Client: The target is the transposase IS4-like domain-containing protein from Actinomycetes, possibly just one domain of it.

Target sequence: MLVIADRGFYRFRLWADAAATGADLLFRMSAGPELPVVEPLPDGSYLSFLLDPRVRGRRSNQKHRGSAVLEEPSGPTVRVIEYEVTNRDGSGDLFCLITTILDPTDAAAAELADAYNQRWGATRSRTGLSS

Starting binder: MIKISEIKYGNDIYLKIRIDGKKFWLTGNLRLDEEEEKAKVYIMKKPKSKEEGKYNPQKLIYEEEYPIEEFEKIKEDFIEFFLKKFEEVEKELQ

Predicted complex (target, then binder):
Amino acid sequence: MLVIADRGFYRFRLWADAAATGADLLFRMSAGPELPVVEPLPDGSYLSFLLDPRVRGRRSNQKHRGSAVLEEPSGPTVRVIEYEVTNRDGSGDLFCLITTILDPTDAAAAELADAYNQRWGATRSRTGLSS
Amino acid sequence: MIKISEIKYGNDIYLKIRIDGKKFWLTGNLRLDEEEEKAKVYIMKKPKSKEEGKYNPQKLIYEEEYPIEEFEKIKEDFIEFFLKKFEEVEKELQ
Repeated sequence: MLVIADRGFYRFRLWADAAATGADLLFRMSAGPELPVVEPLPDGSYLSFLLDPRVRGRRSNQKHRGSAVLEEPSGPTVRVIEYEVTNRDGSGDLFCLITTILDPTDAAAAELADAYNQRWGATRSRTGLSS
Repeated sequence: MIKISEIKYGNDIYLKIRIDGKKFWLTGNLRLDEEEEKAKVYIMKKPKSKEEGKYNPQKLIYEEEYPIEEFEKIKEDFIEFFLKKFEEVEKELQ
């Protein structure tokens, strides 16, 4: 089952809890996230990782206080799909999707972008056709 | 527009530079891979299209591994390194 979420639904804990159920996830991140590139993939997607903001905050405090031991930052591996969709006025909307489907042979970046777009793009006004 | 970010994760360091050009976005990536003792460089390109609704996926256009000793040199002149590399890669591809 693929759980698709629009921009604004991403929270680290939500992602972790949903992934733990065994569900496949596809979330849009806010425009312009700076996700690290761990490994590029053949279809232009890449592997990355998410950081737990609570660990990040505790690590910063430990460093500020001069602690001899810093908590190691960690987070789940994700696959990132970045693309642009050109608007009617010639401007571009940037999309950044993160997914638990790490292997592009299981689902290509274009297929995931299409799945997201059908959920939130062309189907935005499904009931609006009655007007 | 040029945007730069840096993230440390374990013993590794990840830097990203994004350049918003007229015909495409370019993203340069530099990773310090401490285990492999390499400085890994990736350049990705996201073309801009004039056709409404066109999906323009990101593509890897350059990949190179440098000895780990080169990491600080590349980081020191990060913007200049990637601007030169972008030009070199574009010339070779025509």

Consultant: Every structure and effect on binding here comes from computation, not experiment.

Client: Does Y9F in the binder weaken binding?

Consultant: No, predicted binding looks unaffected. Either ring at this loop position rests against target F49, L51, P73 and S74, so the hydroxyl seems dispensable. The starting design remains the parent, on which the next variant is built.

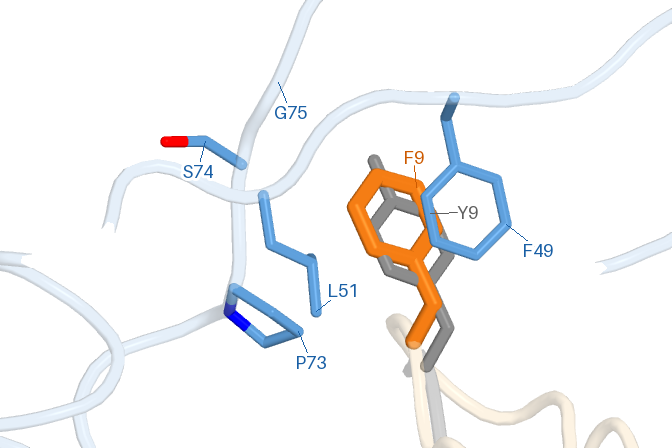
Y9F beside target F49, L51 and P73, with the old side chain gray, the new one orange and target residues blue. Only one of the repeated predictions is pictured each time, with dashes for its possible hydrogen bonds; the text follows the consensus of the predictions, so the two can differ.

Client: Is K16N tolerated without loss of affinity?

Consultant: Yes, with predicted affinity about unchanged. From the first strand, lysine hydrogen-bonds to target Y46 and the L35 backbone and forms a salt bridge with E82. The shorter asparagine only grazes target E34 and L35. New contacts elsewhere may compensate, though others disappear. The parent keeps lysine.

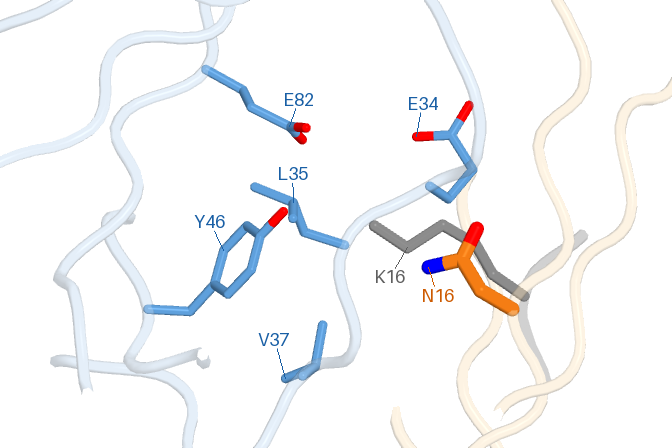
K16N with target E34, L35, Y46 and E82.

Client: Can you tell me whether E52R damages the interface?

Consultant: No damage is predicted. Both loop residues lie against target N87 and R88. Arginine brings like charge near R88 at no evident cost, perhaps because a flexible side chain can point its tip into water. E52 stays.

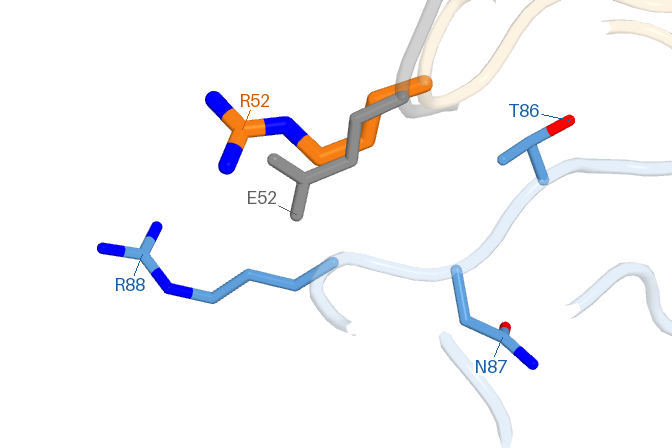
E52R near target N87 and R88.

Client: K50E: good idea or bad idea for binding?

Consultant: Neither, really. Modelled binding holds steady. Lysine and glutamate both just brush target T86 from this loop, which probably makes the charge unimportant. The swap is dropped.

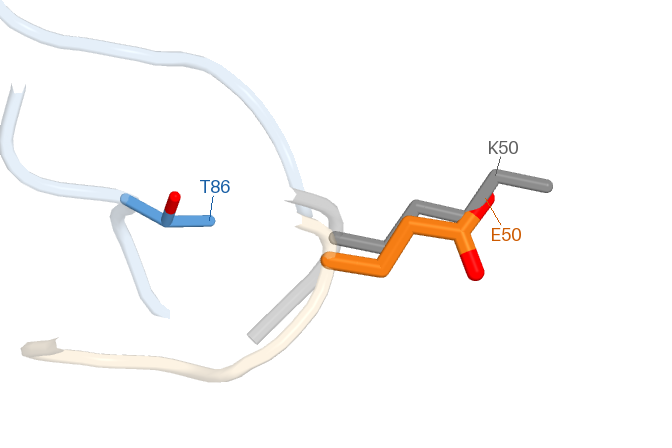
K50E next to target T86.

Client: Does K50D make the binder stick better?

Consultant: No, predicted binding stays roughly where it was. The shorter acid also only skims target T86, again suggesting a peripheral position. K50 stays.

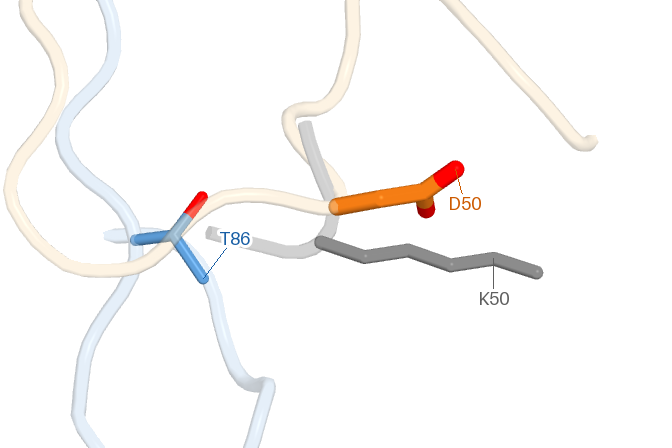
K50D next to target T86.

Client: Does P57F weaken binding?

Consultant: No, it is predicted to strengthen it. The loop proline hardly reaches target E82 and Y83. Phenylalanine settles against target strand residues I81 and Y83 and helix residues A109, A110 and A113, and covering that hydrophobic patch plausibly explains the gain. Binder Y55 also picks up a hydrogen bond to target D114. This variant becomes the parent.

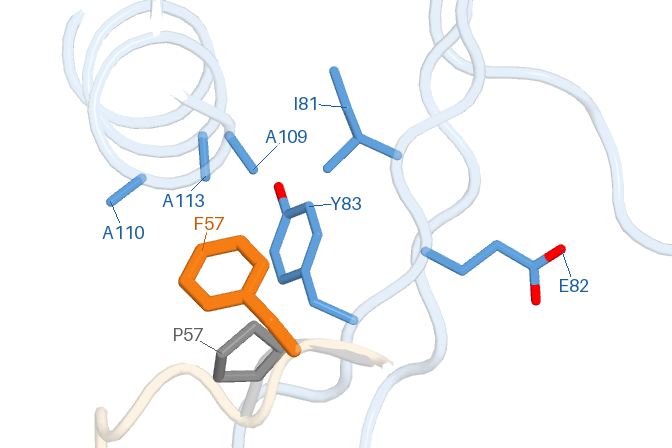
P57F with target I81, Y83, A109, A110 and A113.

Client: Is K8Q tolerated?

Consultant: Yes, computed affinity is essentially unchanged. The loop lysine has no lasting target contact, and glutamine only grazes target R59 and P73, so little seems at stake. K8 stays.

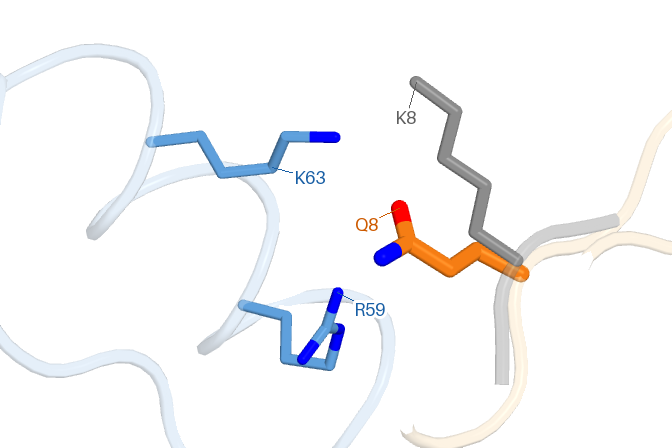
K8Q with target R59 and K63.

Client: Would Y14I damage the interface?

Consultant: Yes, predicted binding suffers badly. From the first strand, tyrosine covers target P36, V37, V38 and F49. Isoleucine loses F49, and neighboring binder residues S5, I7 and Y9 shed contacts too. A short, branched side chain apparently cannot replace the broad ring. The parent keeps Y14.

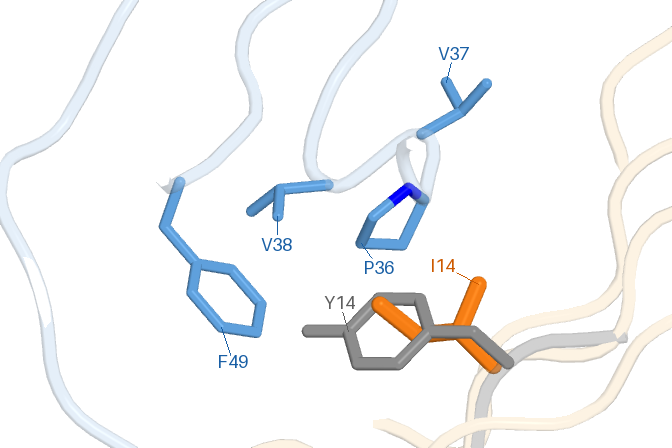
Y14I with target P36, V37, V38 and F49.

Client: Is K48L a good or a bad idea?

Consultant: Bad idea; predicted binding drops sharply. Both loop residues make only glancing contact with target E84, which does not explain the loss. Contacts rearrange elsewhere, with binder I7 leaving target P36 and F49, so the cause may be indirect. K48 stays.

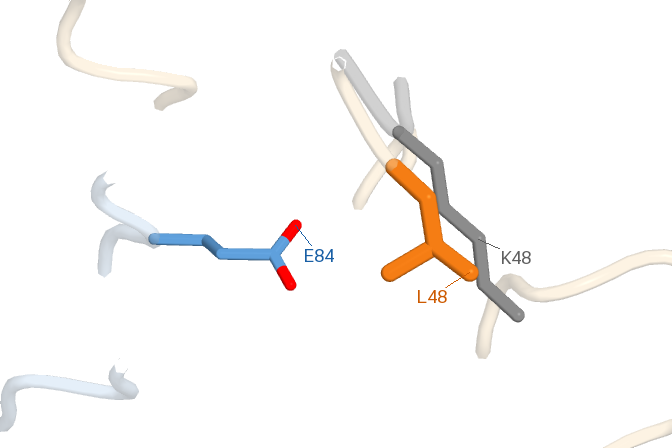
K48L beside target E84.

Client: Does K46I make the binder stick better?

Consultant: Yes, it improves modelled binding. Lysine, on the third strand, pairs with the charge of target E82 and touches Y83. Isoleucine gives up that salt bridge and lies along target E82, Y83 and E84. Even glutamates have nonpolar stems, and fitting against them may be worth more than an exposed ion pair. Although binder Y55 loses its bond to target D114, this variant becomes the parent.

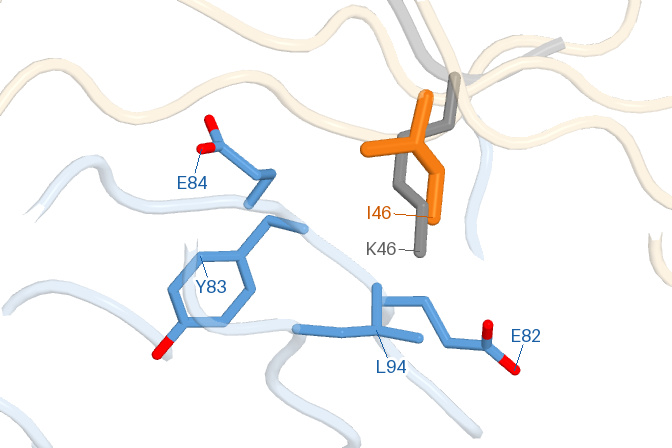
K46I with target E82, Y83, E84 and L94.

Client: Does I46R weaken binding, then?

Consultant: Yes, the prediction is that it does. Arginine restores the salt bridge to target E82 and keeps Y83, but loses the packing against E84. Binder N56 and Q58 also lose hydrogen bonds to that target strand. With lysine and arginine both behind isoleucine, compact packing seems to matter more here than charge. I46 stays.

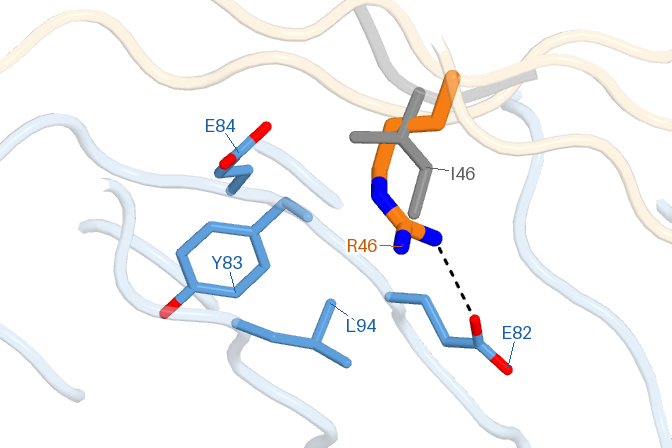
I46R with target E82, Y83, E84 and L94.

Client: Is K16R tolerated without loss of affinity?

Consultant: Yes, with little predicted change. Arginine keeps the hydrogen bonds to target Y46 and the L35 backbone, and adds the E82 salt bridge that lysine lacks in this parent. As with asparagine, changing these polar contacts seems to count for little. K16 stays.

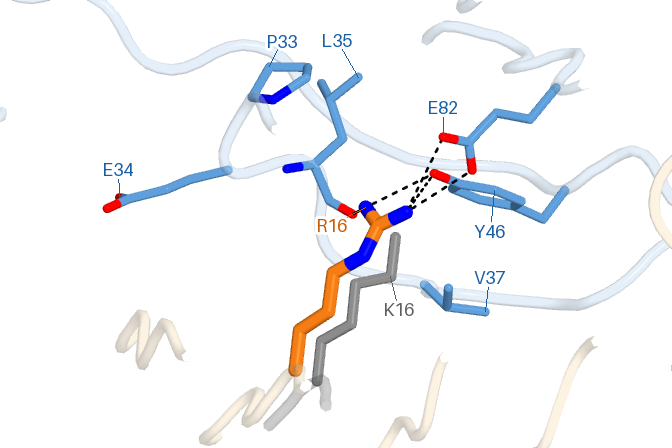
K16R with target L35, Y46 and E82.

Client: Can you tell me whether N56E harms the interface?

Consultant: Binding is expected to hold. This loop position loses its side-chain hydrogen bond to target E84 but keeps the backbone-to-backbone one, which may be why an acid is accepted beside another acid. N56 stays.

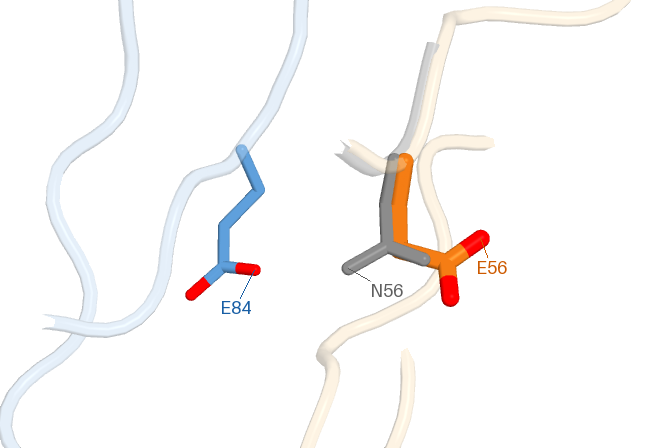
N56E beside target E84.

Client: S5N: good or bad for binding?

Consultant: Neither; predicted binding is steady. The loop serine touches target E34, and asparagine adds a hydrogen bond to its backbone. That may merely replace a bond to water. The swap is not kept.

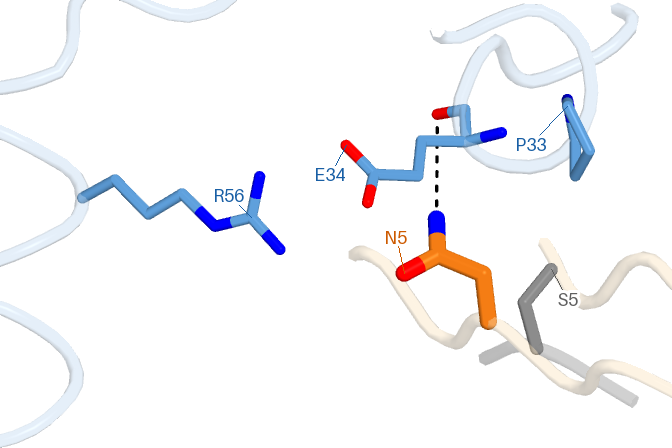
S5N near target P33 and E34.

Client: Does Y9M make the binder stick better?

Consultant: No, modelled binding barely moves. Methionine keeps target F49 and P73 and trades L51 for S74. Taken with Y9F, this suggests that a sizeable nonpolar side chain suffices, with or without a ring. Y9 stays.

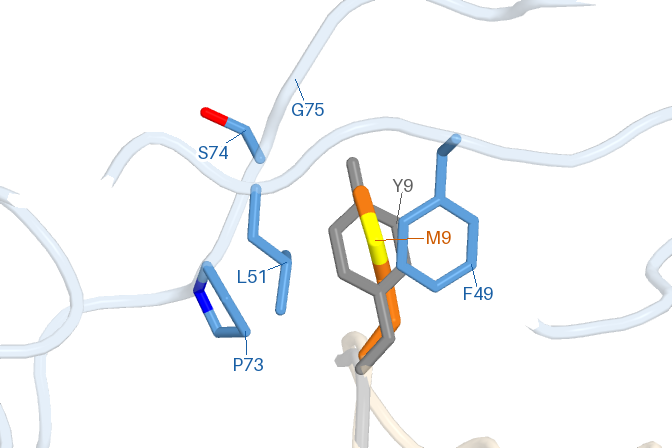
Y9M with target F49, L51, P73 and S74.

Client: Does Y14F weaken binding?

Consultant: No, it looks unaffected in the prediction. Phenylalanine covers target P36, V37, V38 and F49 just as tyrosine does. Set against Y14I, that points to the ring, rather than the hydroxyl, as the useful part. The parent is unchanged.

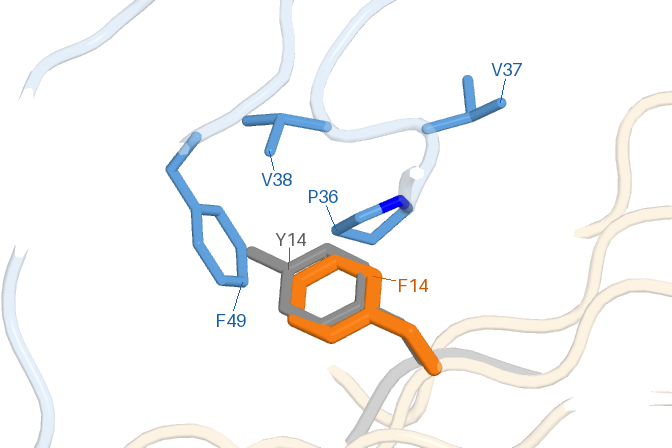
Y14F with target P36, V37, V38 and F49.

Client: Is L60F tolerated?

Consultant: Yes, at about the same predicted affinity. Leucine on the fourth strand touches target P40, and phenylalanine also reaches V37, G44 and Y46. Binder M44 loses its contact with P40, so the ring may largely redistribute packing. L60 stays.

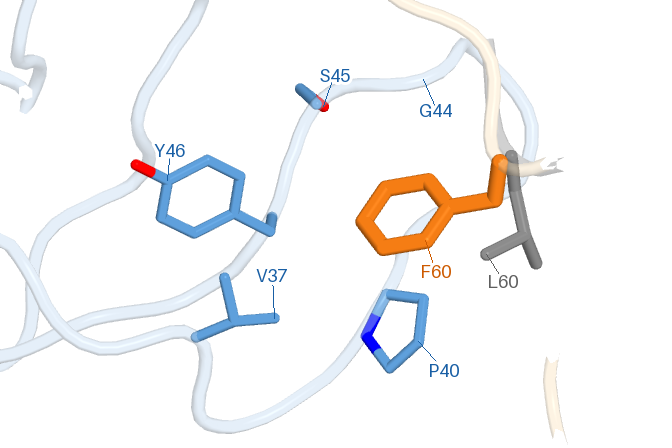
L60F with target V37, P40, G44 and Y46.

Client: Would R31Y damage the interface?

Consultant: No, it is predicted to benefit binding. Arginine on the second strand hydrogen-bonds to the backbone of target V38, whereas tyrosine lies against P36 and V38, a nonpolar surface that suits a ring. The surroundings shift too: binder D12 gains a salt bridge with target R59 and binder I13 meets target P73, while binder S5 and I7 lose contacts. The gain may therefore extend beyond the ring itself. This swap is kept.

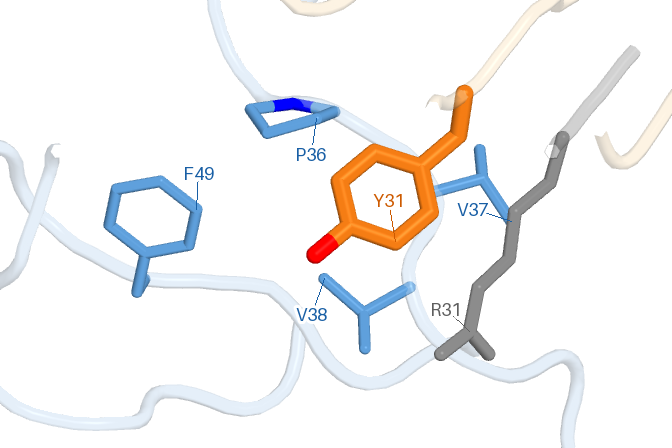
R31Y with target P36, V37, V38 and F49.

Client: Which design comes out best overall?

Consultant: The one carrying P57F, K46I and R31Y, which is predicted to bind far better than the start.

Its sequence: MIKISEIKYGNDIYLKIRIDGKKFWLTGNLYLDEEEEKAKVYIMKIPKSKEEGKYNFQKLIYEEEYPIEEFEKIKEDFIEFFLKKFEEVEKELQ

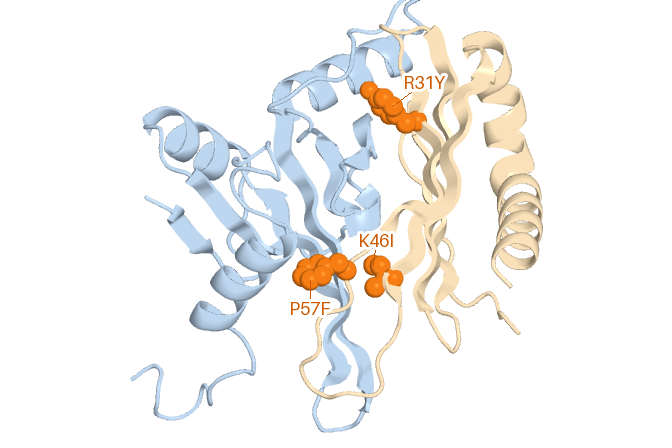
The final complex, with the target pale blue, the binder pale orange and side chains that differ from the start as orange spheres.

Client: So what does this target want from a binder?

Consultant: The predictions favor well-fitted nonpolar side chains. They prefer phenylalanine at binder position 57, between target I81, Y83 and the helix alanines; isoleucine at 46, along target E82 to E84; and tyrosine at 31, on target P36 and V38. Position 14 appears to need a ring, either tyrosine or phenylalanine, although its partners shift to target E34 and P36 in the final design.

Backbone hydrogen bonds from binder G53, N56 and Q58 to target T86, E84 and E82 appear in both the starting and final models and look worth preserving. Binder positions 5, 8, 9, 16, 50, 52, 56 and 60 accept the swaps tried, with no clear gain from an extra hydrogen bond or salt bridge. The predictions argue against isoleucine at 14, a long positive side chain at 46 and leucine in place of K48, even though that lysine scarcely meets the target.